The surface that this binder covered was mostly helical, formed by two stretches of the target chain that offered a mix of nonpolar, polar and charged side chains. The target was small ribosomal subunit protein bS20 from a Planctomycetota bacterium, and the binder was a 120-residue nanobody. All structures and outcomes here were computed rather than measured, so every effect on binding is a prediction.

Target sequence: MANSLQAKKRIRQNEKSRLRNKGAKSEIKTLTKKFHSMVESQDKAGAESAFQELSSCLDKAAKNNLYHRNNIARQKSTIAGLLAGLNG

Starting nanobody: EVQLVESGGGLVQPGGSLRLSCAASGFTFNIIAMAWFRQAPGKEREFVAESRKRRPPRYGASVVGRFTMSRDDSKNTVYLQMNSLRAEDTAVYYCAAYKWTSDGLLGSYWGQGTLVTVSS

Predicted structure:
Amino acid sequence: MANSLQAKKRIRQNEKSRLRNKGAKSEIKTLTKKFHSMVESQDKAGAESAFQELSSCLDKAAKNNLYHRNNIARQKSTIAGLLAGLNG
Amino acid sequence: EVQLVESGGGLVQPGGSLRLSCAASGFTFNIIAMAWFRQAPGKEREFVAESRKRRPPRYGASVVGRFTMSRDDSKNTVYLQMNSLRAEDTAVYYCAAYKWTSDGLLGSYWGQGTLVTVSS
């Protein structure tokens, strides 16, 4: 009885963590597409706003170990470069 | 995954012209833009030009009207035609490619650079 209840609790906690991580990764992909769309339409103000939002989300992802630090650093460098091209 | 090779740098007199090339190889089909940056000694890297498919190129303010970027999609190559060169154009010129990565993020790839020296 007690071992079965502990196992059921552990299963619920693992599923909750999995869903949270999936949602965070999906948010990053959505914000990345939003940023790219603003850059493609040459919307400087929108691209700058999306850049700040995406950068904040990437910082949180690094703190939560959703991605390797190197991947986050590379992504931040990439979006900075794309923004520089827009602002010319 | 993507490799970039710049060429065409060299020594040129003020008022002269040079044409830089950057050839991309490897998995190039997901490249969304290619760009030129430059870095003079003791200065930060400066945006020069960017080309996207189906869009006119964009230029940095210091080079607009003098530099022209073009592309040959059949060779996965971009060019930078540099006219009316000035001493302040002296720098290492870097080619960059921006691309969607397999994990749904954006990545950048850089060449090793080609030196342009404008001096009499």

Residues are numbered sequentially along each chain, without an antibody numbering scheme. At the start, the nanobody's CDR3 loop lay across both stretches, around target residues Thr32 and Thr78, while CDR2 reached the target's Glu40, Gly85 and Leu86. A script chose replacements one at a time, making each on the best design so far.

The first design, Leu105Ser in CDR3, was predicted to perform far worse against the target than the starting nanobody. The leucine had rested against the target's Tyr67, whereas the serine variant could not be placed reliably on the target. Serine is small and polar, so lost nonpolar contact was a plausible cause, though there were no dependable new contacts to inspect.

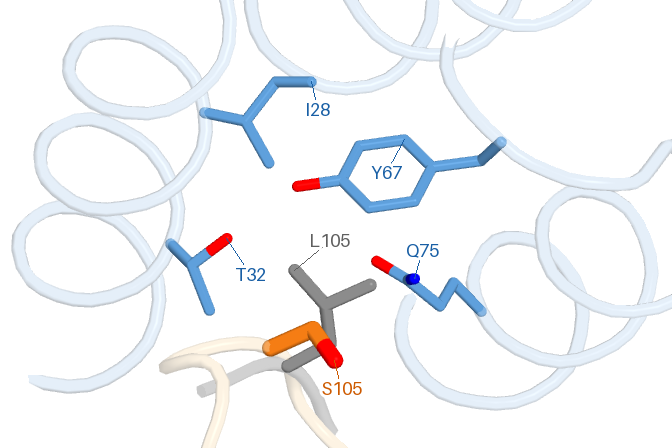
Leu105Ser is shown with the old side chain in gray, the new one in orange, and target residues Ile28, Thr32, Tyr67 and Gln75 in blue. In every panel, a dashed line is a polar contact in that particular model; the description keeps to bonds found in a majority of the models.

Between the starting nanobody and the Gly107Thr variant, neither emerged as the better predicted binder. This CDR3 glycine only grazed the target's Arg74 and Thr78, and threonine did the same. There seemed to be room for a side chain, but it added no firm contact in this design, and the glycine stayed.

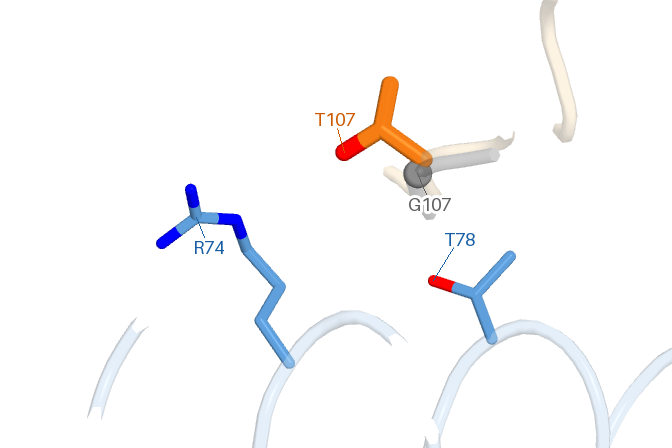
Gly107Thr is shown beside target residues Arg74 and Thr78.

With Arg52Tyr in CDR2, the binder's predicted hold on the target tightened. Arginine had lain against the target's Glu40 and formed a salt bridge with it. Tyrosine still touched Glu40, but also met the target's Val39 and Leu82 and hydrogen-bonded to its His36. Nearby, binder Lys53 gained a salt bridge to Glu40, while binder Arg55 lost its own and settled against target Gln42. An aromatic ring tipped with a hydroxyl probably suited this partly nonpolar patch, especially with a neighbor available to pair with the acid. This became the best design so far.

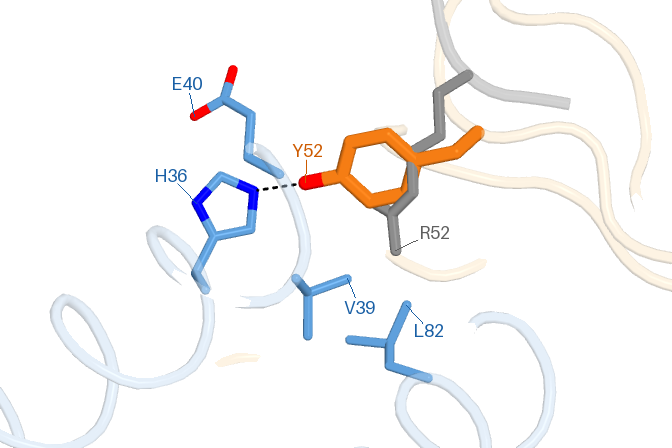
Arg52Tyr is shown among target residues His36, Val39, Glu40 and Leu82.

In the Leu106Gln variant, the modeled interaction was greatly weakened. The CDR3 leucine had fitted against the target's Thr32 and Phe35, with its backbone hydrogen-bonded to target Gln75. Glutamine left the binding arrangement uncertain. Its amide is costly to remove from water without hydrogen-bond partners, which may have made it a poor substitute on this surface.

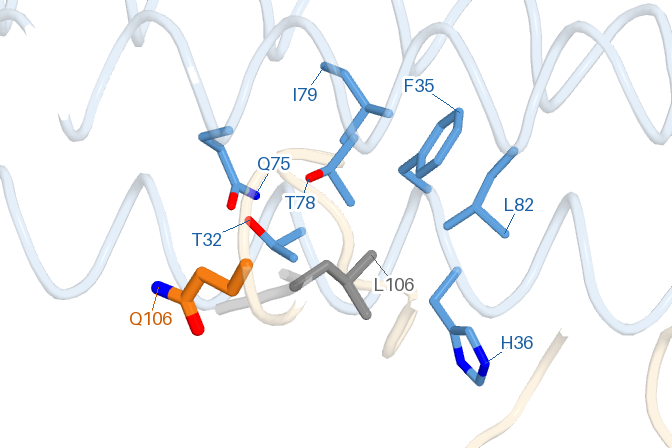
Leu106Gln is overlaid on the earlier design's pose, near target residues including Thr32, Phe35 and Gln75.

Against the target, the Glu50Gln variant was predicted to perform better than the best design so far. Both side chains at this CDR2 position lay against the target's Gly85, so the contacts alone did not explain the gain. Glutamine has nearly the shape of glutamate without the charge, and it may have been easier to shield from water next to the helix. The replacement was carried forward alongside Arg52Tyr.

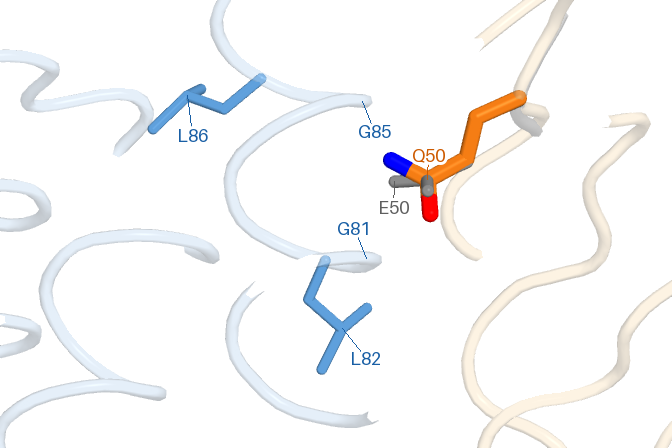
Glu50Gln is shown with target residues Gly81, Leu82, Gly85 and Leu86.

Of the Arg58Asn variant and the best design so far, neither was expected to bind better. In CDR2, arginine had touched the target's Leu86 and hydrogen-bonded to its backbone, but also sat near the positive charge of target Lys44. Asparagine bonded to the backbone of target Gly85 instead. Relief from repulsion may have offset the lost packing. Arginine was retained.

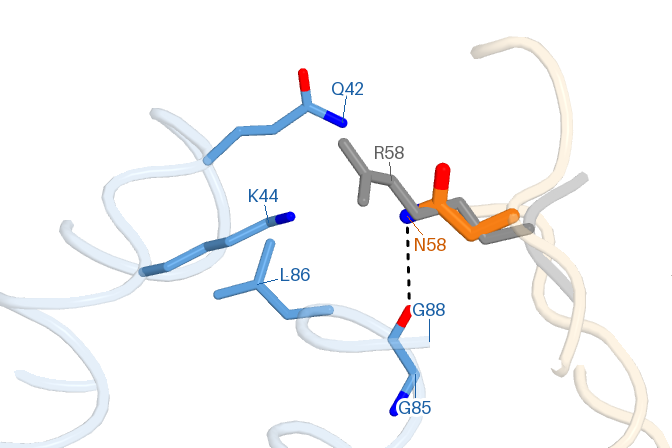
Arg58Asn is shown near the target's Gln42, Lys44, Gly85, Leu86 and Gly88.

With Leu106Phe, the computed hold on the target loosened sharply. Phenylalanine preserved the leucine's contacts with target Thr32, Phe35 and Gln75 and also reached the target's His36, Thr78, Ile79 and Leu82, while binder Ile32 gained contact with Leu82. These additions did not explain the loss, although the rigid, bulkier ring may have fitted only with strain. Together with the glutamine result, this suggested that both size and nonpolar character mattered here.

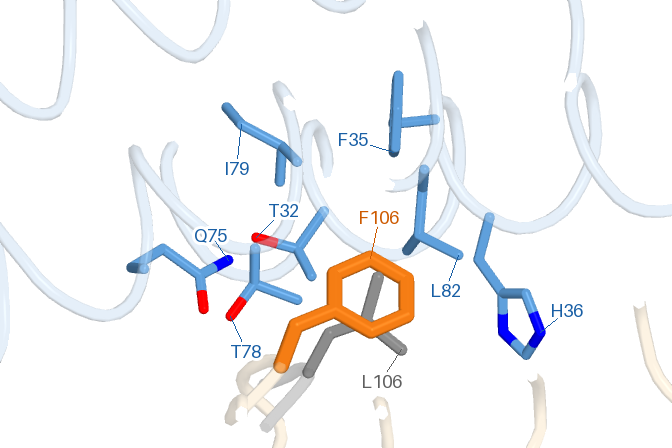
Leu106Phe is shown among target residues including Thr32, Phe35, His36, Ile79 and Leu82.

In the Tyr98Leu variant, the predicted interaction was much weaker. This CDR3 tyrosine had covered the target's Thr78, Gly81 and Leu82, and no trustworthy placement emerged with leucine. A glycine in a helix leaves a shallow hollow where a flat ring can lie, and a shorter, branched side chain probably could not cover it as well.

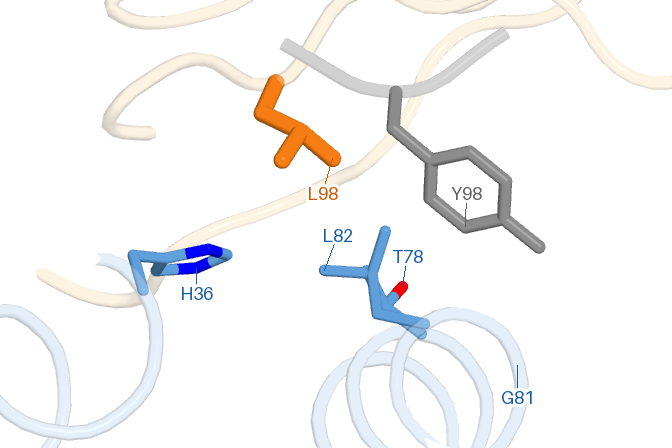
Tyr98Leu is shown against target residues His36, Thr78, Gly81 and Leu82.

The Tyr59His variant was predicted to perform on par with the best design so far. The CDR2 tyrosine had only brushed Gly88 at the target's end, and histidine made no consistent contact. Binder Arg58 also stopped resting on target Leu86, with no evident cost. Position 59 appeared peripheral, and the replacement was not kept.

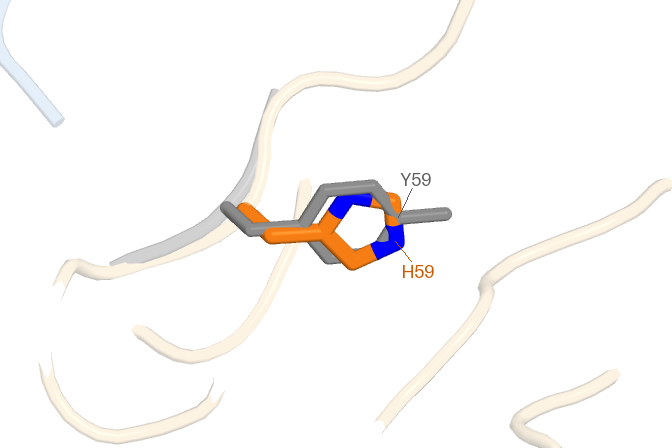
Tyr59His is shown with no target residue close enough to be drawn.

Between the Trp100Asp variant and the best design so far, the latter was by far the better predicted binder. The CDR3 tryptophan had spread over the target's Thr32, Lys33 and His36, while aspartate scarcely reached His36. Binder Ile32 gained contact with that histidine, but the loss of a broad aromatic surface, perhaps compounded by the new charge, apparently mattered more.

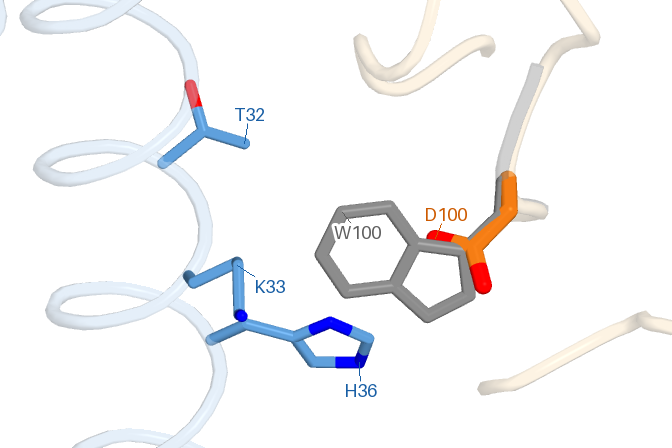
Trp100Asp is shown beside target residues Thr32, Lys33 and His36.

With Tyr59Arg, the modeled hold on the target was essentially unchanged. Arginine, like tyrosine, made only glancing contact with the target's Gly88. Tolerance of both histidine and arginine supported the inference that this side chain contributed little to the interface, and tyrosine remained.

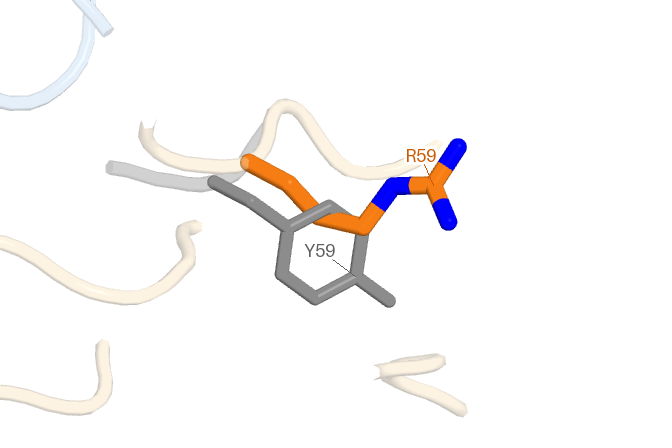
Tyr59Arg is shown in close-up, with no target residue near enough to appear.

In the Arg58Tyr variant, the computed interaction was severely weakened. The ring lay against the target's Gly85 and Leu86 but lacked arginine's hydrogen bond to the backbone. Elsewhere, binder Leu106 lost contact with target Phe35, and binder Ile32 met target His36. Arginine and asparagine had both bonded to the backbone in this region and fared alike, so that bond may have been worth more than added packing.

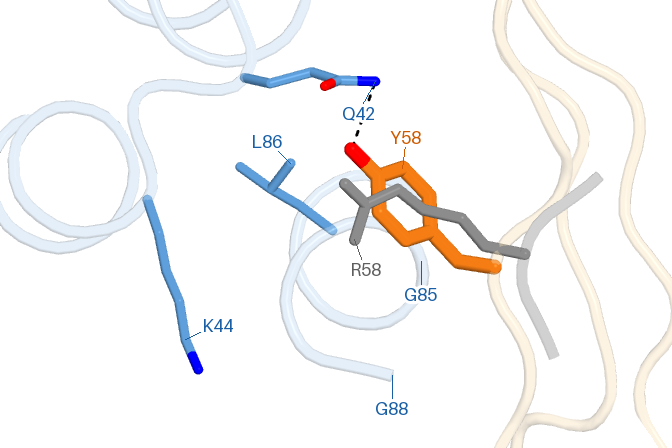
Arg58Tyr is shown with the target's Gln42, Lys44, Gly85, Leu86 and Gly88.

Against the target, the Arg55Leu variant was expected to do about as well as the best design so far. Leucine kept this CDR2 position's contact with target Gln42 but gave up the hydrogen bond to the backbone of target Glu40. Binder Arg58 gained a hydrogen bond to Gln42, which may have compensated. The replacement was not carried forward.

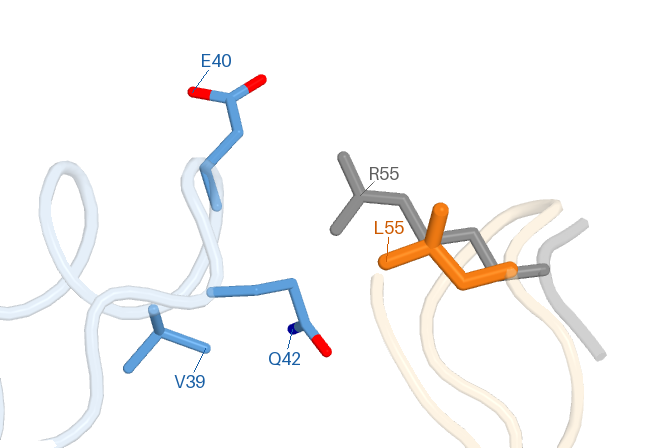
Arg55Leu is shown next to target residues Val39, Glu40 and Gln42.

Of the Gly104Phe variant and the best design so far, the variant was the poorer predicted binder. The CDR3 glycine had skimmed the target's Lys29 and Thr32, whereas phenylalanine leaned on its Lys29 and Lys33. Binder Gln50 and Tyr52 gained hydrogen bonds to the target's Leu82 backbone and Glu40, respectively, but binder Leu106 left target Thr32 and Phe35 for Thr78. Replacing a flexible glycine with a bulky residue may have shifted the loop at a cost the new contacts did not repay.

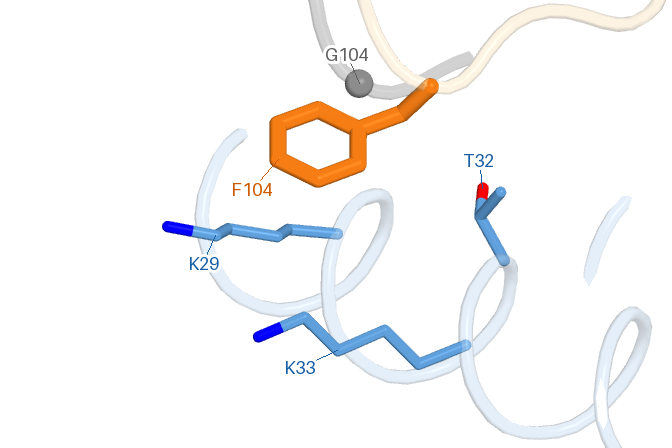
Gly104Phe is shown beside target residues Lys29, Thr32 and Lys33.

With Gln50Asp, the predicted hold loosened greatly. Glutamine had rested on the target's Gly85, which the shorter aspartate hardly reached. Binder Tyr52 lost its hydrogen bond to target His36 and its packing against target Glu40, and binder Lys53 lost its salt bridge. New contacts, including a backbone hydrogen bond between binder Ala61 and target Gly88, did not make up for this. Both acids had now fared worse than glutamine, suggesting that negative charge was unwelcome here.

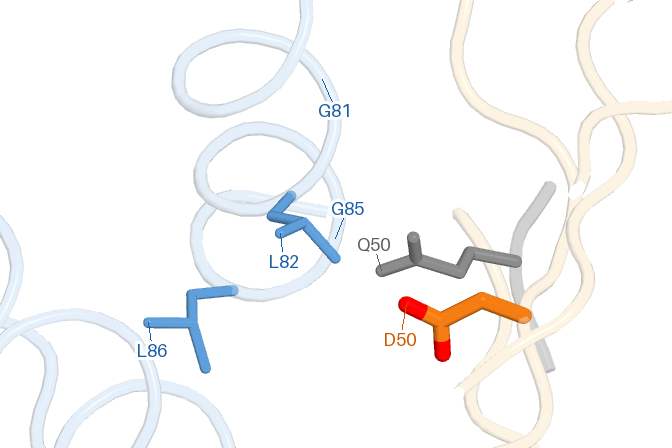
Gln50Asp is shown with target residues Gly81, Leu82, Gly85 and Leu86.

When Gly107Thr was made on the design carrying Glu50Gln/Arg52Tyr, the modeled interaction was strengthened. Glycine had made only faint contact with the target's Thr78, whereas threonine hydrogen-bonded to it through its own backbone. Binder Tyr52 gained contact with target Leu82, binder Leu105 met target Tyr67, and binder Leu106 exchanged target Phe35 for Thr78. Threonine restricts backbone motion and may have steadied the loop. The same replacement had been neutral in the starting nanobody, so its benefit seemed to depend on one or both CDR2 changes. It was kept.

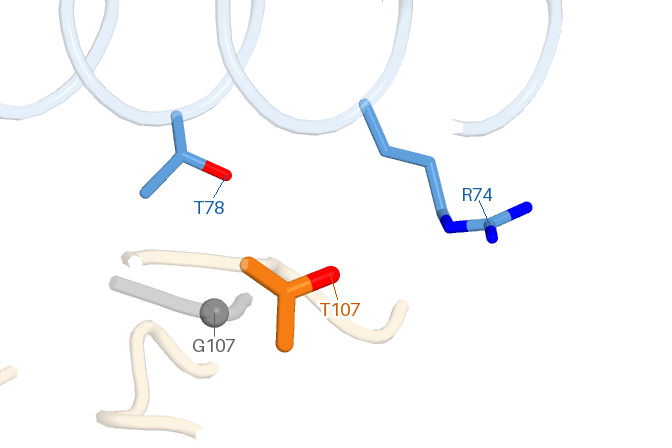
Gly107Thr is shown with the target's Arg74 and Thr78.

The Ile32Pro variant was predicted to perform worse than the best design so far. In CDR1, isoleucine had touched the target's Leu82, while proline met its His36 instead. Binder Tyr52 then lay against His36 without the hydrogen bond, binder Lys53 lost its salt bridge, and binder Leu106 lost contact with target Thr78. Despite new contacts with target Gly88, proline's constrained backbone may have unsettled the neighboring loops.

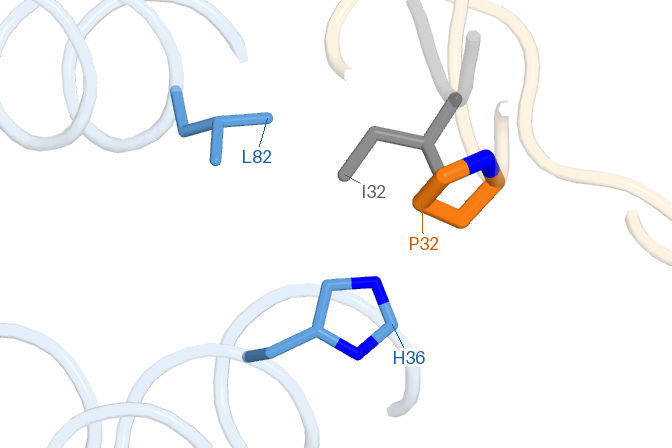
Ile32Pro is shown near target residues His36 and Leu82.

The best design overall carried Glu50Gln/Arg52Tyr/Gly107Thr. It was predicted to bind far better than the starting nanobody, and its interface was modeled with confidence.

Final nanobody: EVQLVESGGGLVQPGGSLRLSCAASGFTFNIIAMAWFRQAPGKEREFVAQSYKRRPPRYGASVVGRFTMSRDDSKNTVYLQMNSLRAEDTAVYYCAAYKWTSDGLLTSYWGQGTLVTVSS

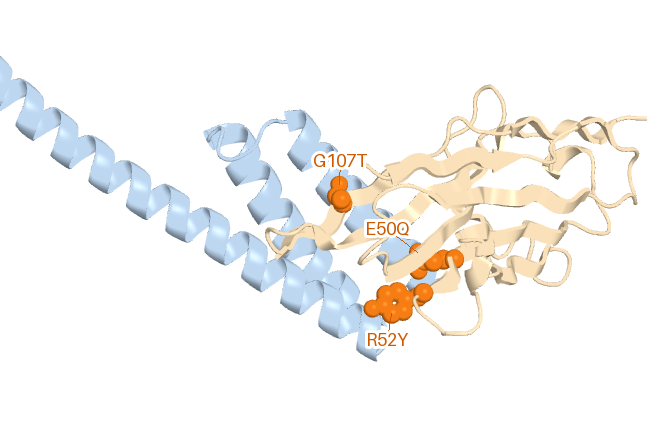
The whole final complex is shown with the target in pale blue, the binder in pale orange, and the side chains that differ from the start as orange spheres.

For this target, the predictions favored an aromatic and nonpolar core in CDR3. Binder Tyr98 covered target Thr78, Gly81 and Leu82, binder Trp100 covered target Thr32 and His36, and the leucines at binder positions 105 and 106 met target Tyr67 and Thr32, respectively. In CDR2, they favored neutral glutamine at position 50 against target Gly85, tyrosine at 52 between target His36 and Leu82, and a side chain at 58 able to bond to the target backbone, with binder Lys53 pairing with target Glu40. In that setting, threonine at binder position 107 helped, while positions 55 and 59 tolerated the replacements tried.

The predictions argued against acids at binder positions 50 and 100, polar replacements for the CDR3 leucines, leucine at 98, proline at 32, and aromatic rings at 58, 104 and 106. They favored side chains that fitted their patch of the target without disturbing their neighbors, even where a larger one touched more of the surface.